# Substitutions in a nanobody directed at a DUF3108 protein

The target is a DUF3108 domain-containing protein from *Pseudaestuariivita atlantica*.

Target sequence: MALMTLILLGTGAEAASEKARFDVYLQGQKQGDLRVQGREKGAKYSAELRLKIKGDMPFTVEAKVQGQLVDAAYVPVKYTEKRTDADGKTGVTITYPEADGPPSVARRGEAAPHWLMPEAGTGLADPATVLWQLMQSRLPEAACNLDLRMFDGARILRLRTLEPAPRGPSITCNGNLFREKGFSDEELEVFDIVNFVIEYAPVRGGLMQTSRINLDLPQGRVILVRR

Starting nanobody, numbered sequentially: QVQLQESGGGLVQAGGSLRLSCAASGRTSSIFAMGWFRQAPGKEREFVAAIFLNIDRINYADSVKGRFTISRDNAKNTVYLQMNSLKPEDTAVYYCAAIVWTGRLTGTFYWGQGTQVTVSS

The two are predicted to dock like this:
């Protein structure tokens, strides 16, 4: 009786919110932080990311998205990204139509000749939606089962996790970030697929929470460690 | 700003060897890769080799694997291309490239002025 009463009282899925903070290490040195926040309420979602990197070449990136949940699928409505570095400020806004059709893209900064026209983003989510799907806490059986394309306003990338592997109480996923479209031949010939490893650790309620992400970037190995 | 200074080009008979050098100067702390491209007359510039400075990774074009070796000085913003078993098809202007970190997955390319390599048959 008490359990059934608690279930009925808990039917208000009013807002589910998750925050994560990671220390960012480059080549073993703490170089910054990453903040991720997601919120899902009813048929709506939002996500925000903030990356700060210090050192000789400091920069910040802020990204956010608002969208709808349609039959458990993430359908973005508006994405914004802003970057500040030593060379100034750049940014992009992707606005998705209410019906099927291409998004619109507004950009601050120079474009490259190999970048795609906005119609290439039709049916594809923005980077914040994709990263939120990678990093959010989920049941163990739902971890490590992603194959998602993203459109960043100019390029298409594919994020893919491979088979999950248990590691003690944790689950580890190998993954790849493929460069698919909107890159020059030089970019593709020099810079391979980015390999990453994401680790999920158990938390209360039977969920798994992102605890660590290792990325093999061409600039060096990056480790994100949850605070 | 990065500046690149190439050296070591020249004329060589088929089957011979050359060693190219490329020294980077300026704002070099953000260079994460250096490499070589080449352009023959009437052709597009093509990738030859790249070495990553902060990870243990070297990439070669299929056409040069086993004949060319890219390397770097221990402390340095200097890379070398050892070219062995040269063929007339290797005749091109060889460009050094430095790839600079901008906080994205891709970087900004800086190019040298090129050095001519000519392989006579």
């Amino acid at each position: 009786m008490a359990l059934m009463t608690l279930i009925l009282l808990g039917t208000g899925a009013e807002a589910a919110s998750e925050k994560a903070r990671f220390d960012v290490y480059l080549q073993g040195q703490k170089q910054g932080d990453l903040r991720v926040q997601g919120r899902e309420k009813g048929a709506k979602y939002s996500a925000e990311l903030r990356l700060k990197i210090k050192g000789d070449m400091p920069f910040t990136v802020e990204a956010k998205v608002q969208g709808q949940l349609v039959d458990a699928a993430y359908v973005p409505v508006k994405y914004t990204e802003k970057r500040t570095d030593a060379d100034g400020k750049t940014g992009v806004t992707i606005t998705y139509p209410e019906a099927d059709g291409p998004p619109s893209v507004a950009r601050r900064g120079e474009a490259a000749p190999h970048w795609l026209m906005p119609e290439a983003g039709t049916g594809l989510a923005d980077p914040a939606t994709v990263l939120w799907q990678l990093m959010q806490s989920r049941l163990p059986e739902a971890a490590c089962n992603l194959d998602l394309r993203m459109f960043d306003g100019a390029r298409i990338l594919r994020l893919r996790t491979l088979e999950p592997a248990p590691r003690g109480p944790s689950i580890t996923c190998n993954g790849n970030l493929f460069r698919e479209k909107g890159f020059s031949d030089e970019e593709l010939e020099v810079f391979d697929i980015v390999n990453f490893v994401i680790e999920y650790a158990p938390v209360r309620g039977g969920l798994m929470q992102t605890s660590r992400i290792n990325l093999d970037l061409p600039q060096g190995r990056v480790i994100l460690v949850r605070r | 700003q990065v500046q690149l200074q190439e050296s070591g080009g020249g004329l060589v008979q088929a089957g011979g060897s050359l060693r190219l050098s490329c020294a980077a100067s300026g704002r070099t702390s953000s260079i994460f890769a250096m490499g070589w491209f080449r352009q023959a007359p009437g052709k597009e510039r093509e990738f030859v080799a790249a070495i990553f400075l902060n990870i243990d990774r070297i990439n070669y074009a299929d056409s040069v694997k086993g004949r060319f070796t890219i390397s770097r000085d221990n402390a340095k913003n200097t890379v070398y291309l050892q070219m062995n078993s040269l063929k007339p098809e290797d005749t091109a202007v060889y460009y050094c490239a430095a790839i600079v970190w901008t906080g994205r997955l891709t970087g900004t390319f800086y190019w040298g002025q090129g050095t001519q390599v000519t392989v006579s048959s």

All structures and binding outcomes here are computed predictions, not experimental measurements.

## 1. S29F/F52L

Predicted affinity rises with S29F/F52L, which becomes the reference. In CDR2, Leu52 packs against target Phe191, whereas Phe52 lay against Val190 and Pro218. In CDR1, Phe29 only grazes target Asp56, as serine did. The smaller leucine may fit this hydrophobic patch better, but neither substitution is tested alone.

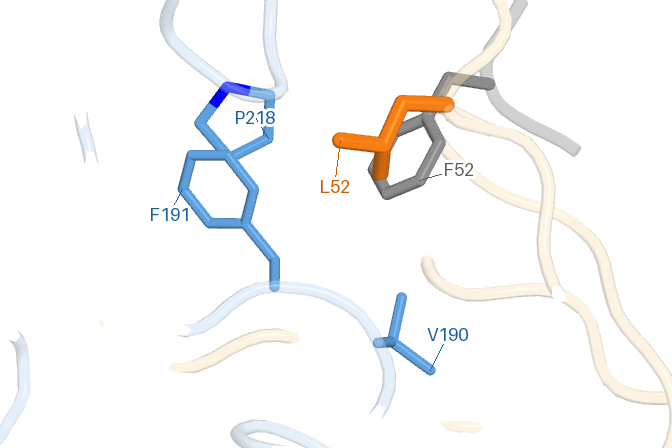
F52L beside target Val190, Phe191 and Pro218, with the old side chain gray, the new orange and the target blue. Each close-up shows one of several predicted models, with close polar atoms joined by dashes; the text goes by what most predictions agree on, which may be fewer bonds.

## 2. N54T/T102L

With N54T/T102L, predicted affinity falls. Thr54 in CDR2 touches target Gln27 and Gln219 but loses the asparagine's hydrogen bonds to them. Leu102 in CDR3 gains a backbone bond to target Arg83. The lost bonds may outweigh this gain, though the substitutions cannot be separated.

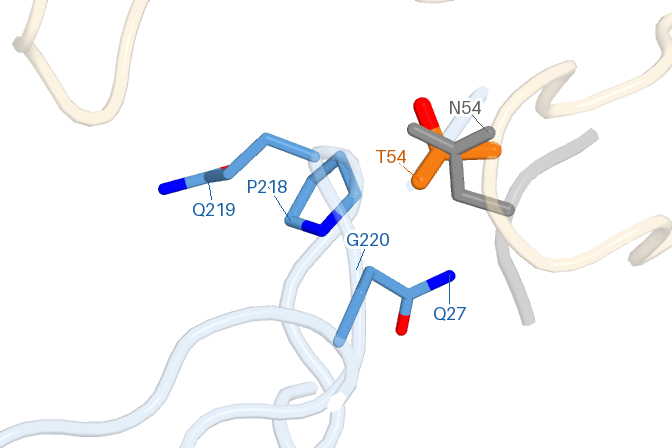
N54T near target Gln27 and Gln219.

## 3. T106R

T106R lowers predicted affinity. Thr106 in CDR3 hydrogen-bonds to target Arg155, whereas arginine merely packs against that residue and Trp115. Replacing a hydrogen-bond partner with a second positive charge probably accounts for the decline.

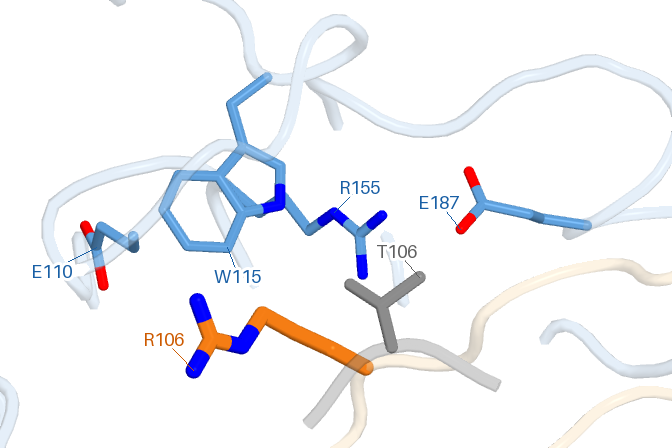
T106R near target Trp115 and Arg155.

## 4. N54G

Predicted affinity rises with N54G, and the substitution is carried forward. Gly54 keeps the backbone hydrogen bond to target Gln27 and exchanges the Gln219 contacts for a main-chain bond with Pro218. Neighbouring binder Ile55 now reaches target Leu217. Removing the side chain plausibly lets CDR2 settle closer to this loop.

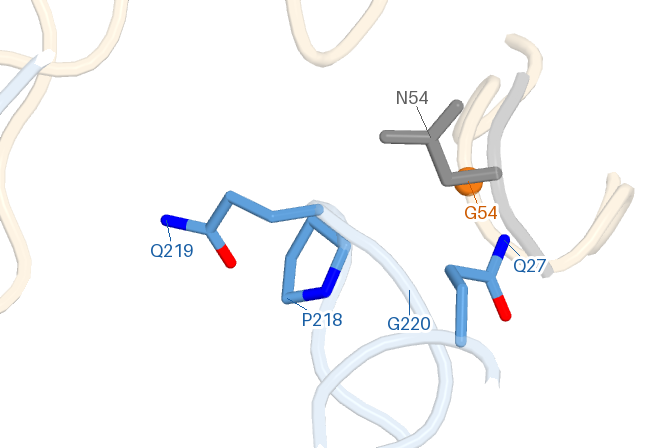
N54G beside target Gln27, Pro218 and Gln219.

## 5. N59Y/L105M

N59Y/L105M brings a sharp fall in predicted affinity. In the reference, Asn59 in CDR2 hydrogen-bonds to the target backbone at Glu189 and Val190, and the backbone of Leu105 in CDR3 bonds to target Arg179. The variant cannot be placed reliably, so its contacts are unknown and neither substitution can be singled out.

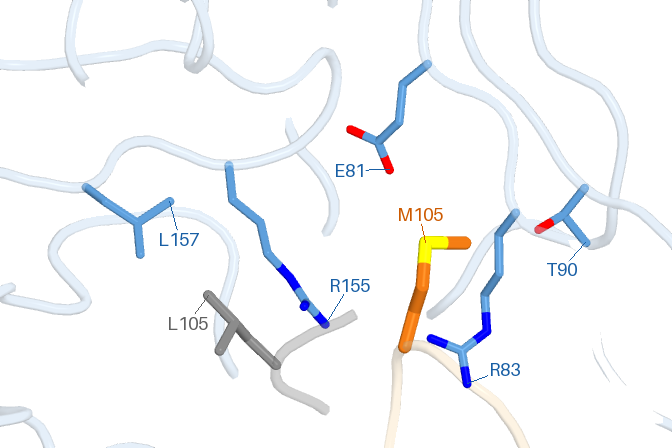
L105M overlaid on the reference pose, near target Arg83, Arg155 and Leu157.

## 6. N59K/G103W

Predicted affinity falls for N59K/G103W. Lys59 preserves the bonds to the target backbone and adds a salt bridge with Asp192. In CDR3, where Gly103 only brushed target Arg83, tryptophan spreads across Phe59, Val61, Glu81 and Arg83. Binder Phe32 meanwhile leaves target Phe191 and Pro218, suggesting that the new contacts come at the expense of fit elsewhere.

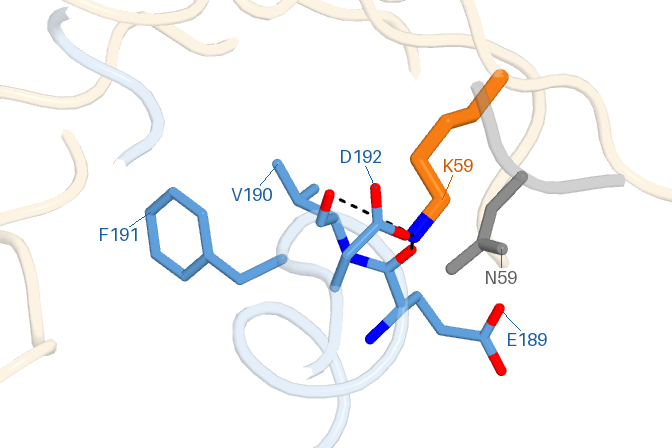
N59K near target Glu189, Val190 and Asp192.

## 7. G103E

G103E leaves predicted affinity essentially unchanged, and the reference keeps Gly103. The glutamate rests against target Arg83 without forming a salt bridge. A nearby opposite charge is apparently not enough to help here.

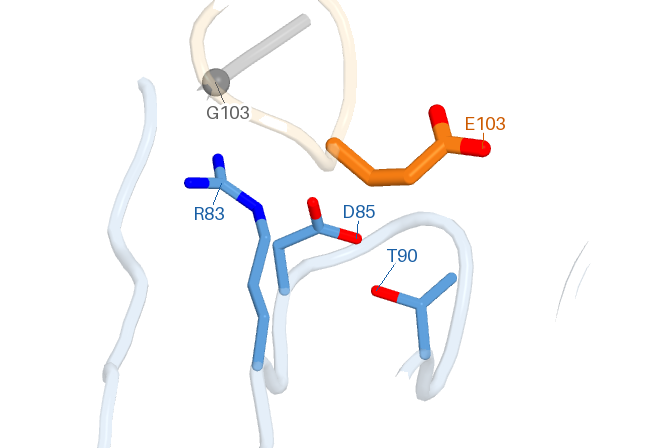
G103E near target Arg83 and Asp85, with the reference overlaid on the variant's pose.

## 8. G54L/R57K

For G54L/R57K, predicted affinity falls steeply. Leu54 retains the backbone bond to target Gln27 and touches Gln219, but loses the main-chain bond with Pro218. Also in CDR2, Lys57 trades the arginine's bond to the backbone of target Ile193 for a salt bridge with Asp192. Binder Leu105 loses its bond to target Arg179 too. Bulk at position 54 may displace the nanobody, although either substitution could be responsible.

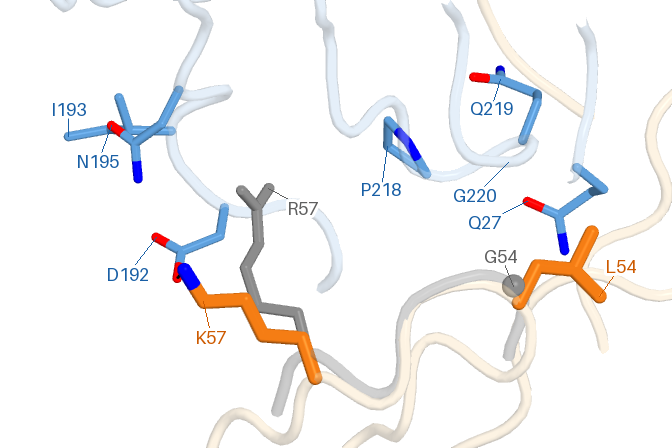
G54L/R57K near target Gln27, Asp192, Ile193 and Pro218.

## 9. G107R

A large fall in predicted affinity follows G107R. Gly107 in CDR3 makes only glancing contact with target Glu187, while arginine brings positive charge close to target Arg155 and Arg179. The backbone bond from binder Leu105 to Arg179 disappears, consistent with repulsion disturbing the loop.

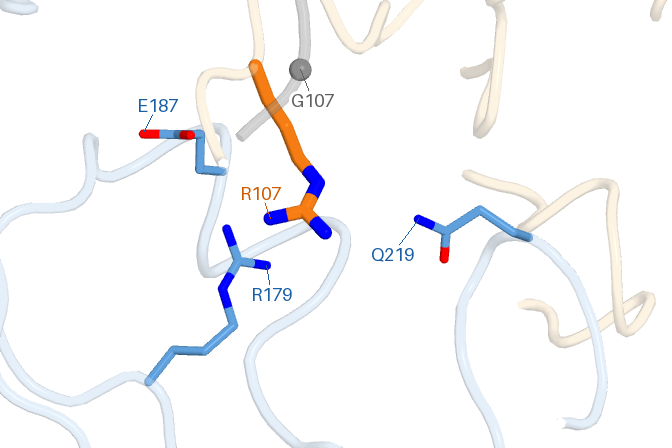
G107R near target Arg179 and Glu187.

## 10. N59M

N59M alone sharply reduces predicted affinity, and no dependable pose emerges. Methionine lacks the polar group with which Asn59 bonds to the target backbone at Glu189 and Val190. Since lysine kept both those bonds and a pose, a suitably placed donor seems important here.

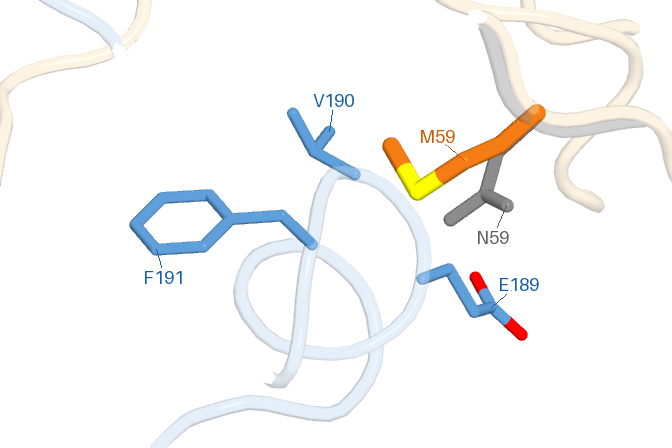
N59M overlaid on the reference pose, near target Glu189 and Val190.

## 11. T106D

With T106D, predicted affinity rises, and this variant becomes the reference. Thr106 hydrogen-bonded to target Arg155 and Glu187; aspartate forms a salt bridge with Arg155 and a hydrogen bond to Trp115. Binder Thr102 and Gly103 also gain backbone bonds to target Arg83. Charge pairing appears to outweigh the proximity of negative Glu187, matching the opposite result with arginine at this position.

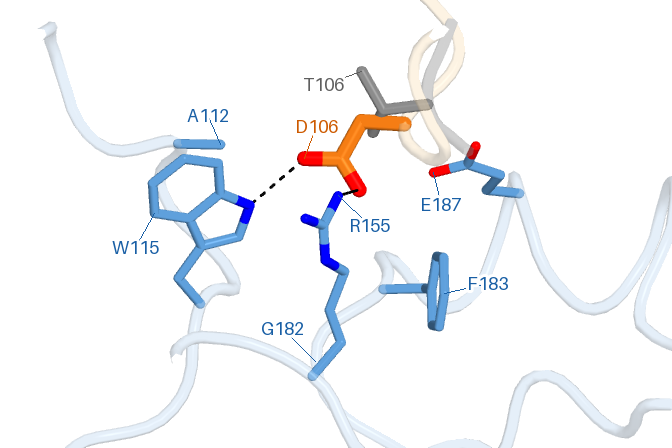
T106D among target Trp115, Arg155 and Glu187.

## 12. S30D

Predicted affinity falls with S30D. Ser30 in CDR1 packs against target Met57, which aspartate scarcely reaches, and binder Thr102 loses its bond to target Arg83. A carboxylate is probably a poor neighbour for the nonpolar methionine.

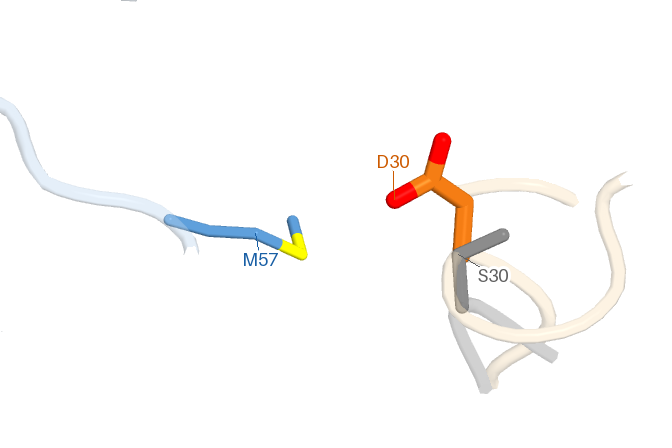
S30D beside target Met57.

## 13. S30T

S30T has no appreciable effect on predicted affinity, so Ser30 stays. Threonine maintains the contact with target Met57, suggesting that either small, uncharged side chain will serve.

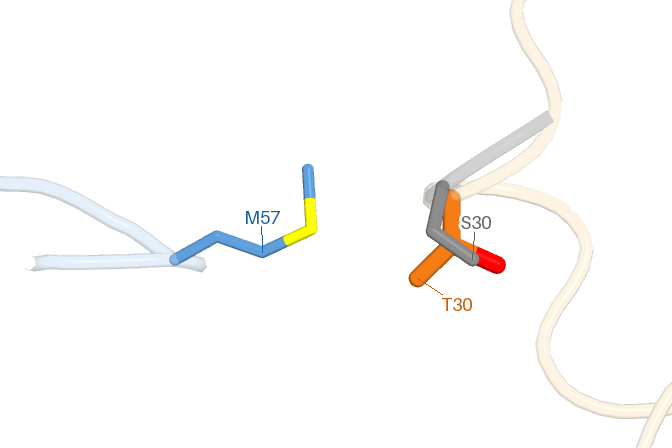
S30T beside target Met57.

## 14. R27Y/N59Y

R27Y/N59Y causes predicted affinity to fall markedly, leaving the pose unresolved. In the reference, Arg27 in CDR1 only skims target Met57, whereas Asn59 bonds to the backbone of target Glu189. Position 59 is the likelier cause, given the methionine and earlier tyrosine variants, but R27Y is not tested separately.

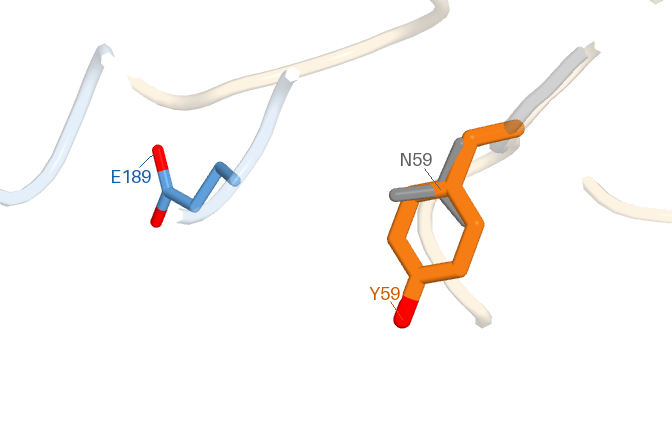
N59Y overlaid on the reference pose, near target Glu189.

## 15. F29Y/T102S

Predicted affinity holds steady with F29Y/T102S, which is not adopted. Tyr29 keeps the phenylalanine's contact with target Met57 but not with Asp56. Ser102 preserves the bond to target Arg83, as expected of an interaction made through the binder's backbone.

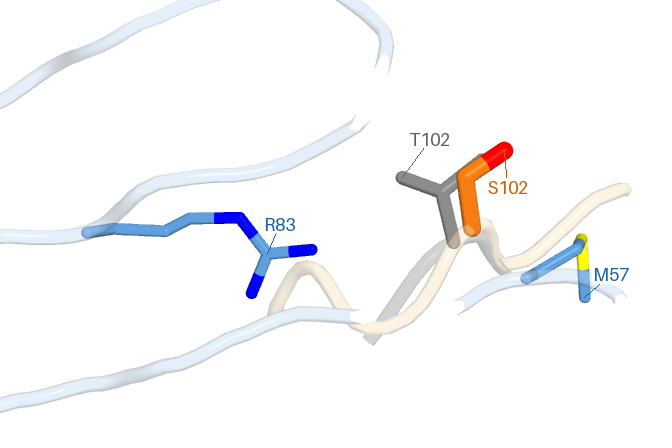
T102S near target Met57 and Arg83.

## 16. G103W

On its own, G103W lowers predicted affinity. Tryptophan covers target Phe59, Val61, Arg83 and Asp85, but the backbone bonds from binder positions 102 and 103 to Arg83 are lost. Glutamate was tolerated in an earlier reference, so the large ring is more likely the problem than the mere presence of a side chain.

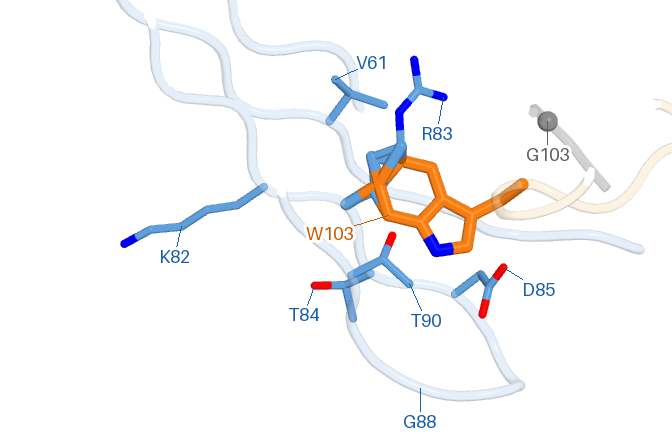
G103W near target Val61, Arg83 and Asp85, with the reference overlaid on the variant's pose.

## 17. W101Y

W101Y leaves predicted affinity about level, and Trp101 is retained. Both residues pack from CDR3 against target Phe191 and Pro218, so the smaller aromatic ring seems sufficient for this surface.

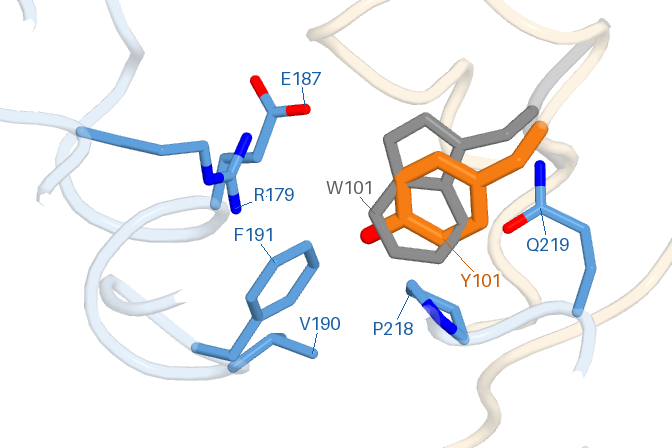
W101Y beside target Phe191 and Pro218.

## The final design and what the target favors

The best design carries S29F/F52L/N54G/T106D, and its predicted affinity is far higher than that of the starting nanobody.

Final sequence: QVQLQESGGGLVQAGGSLRLSCAASGRTFSIFAMGWFRQAPGKEREFVAAILLGIDRINYADSVKGRFTISRDNAKNTVYLQMNSLKPEDTAVYYCAAIVWTGRLDGTFYWGQGTQVTVSS

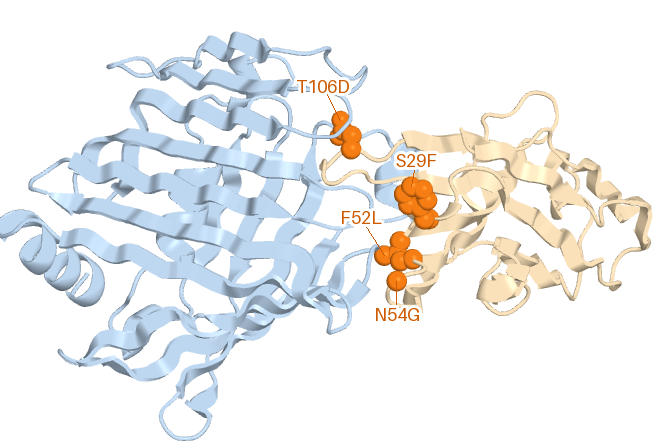
The final complex, with the target pale blue, the nanobody pale orange and the substituted side chains as orange spheres.

The predictions favor nonpolar coverage of target Val190, Phe191 and Pro218. Binder Phe37, Phe47, Ala50, Ile99 and Phe109 surround Val190, while Leu52 and an aromatic residue at 101 cover the other two. Phe29 and a small, neutral residue at 30 meet target Met57.

Around this core, the models favor hydrogen bonds involving the main chain. In CDR2, glycine suits position 54 beside target Gln27 and Pro218, while Arg57 and Asn59 reach the target backbone at Ile193 and Glu189. In CDR3, the backbone at 102 and 103 engages target Arg83, that at 105 engages Arg179, and aspartate at 106 pairs with Arg155.

The predictions argue against arginine at binder positions 106 and 107, aspartate at 30, tryptophan at 103 and methionine at 59. Tyrosine at 59 and threonine or leucine at 54 also look unfavorable, although they appear only in paired substitutions.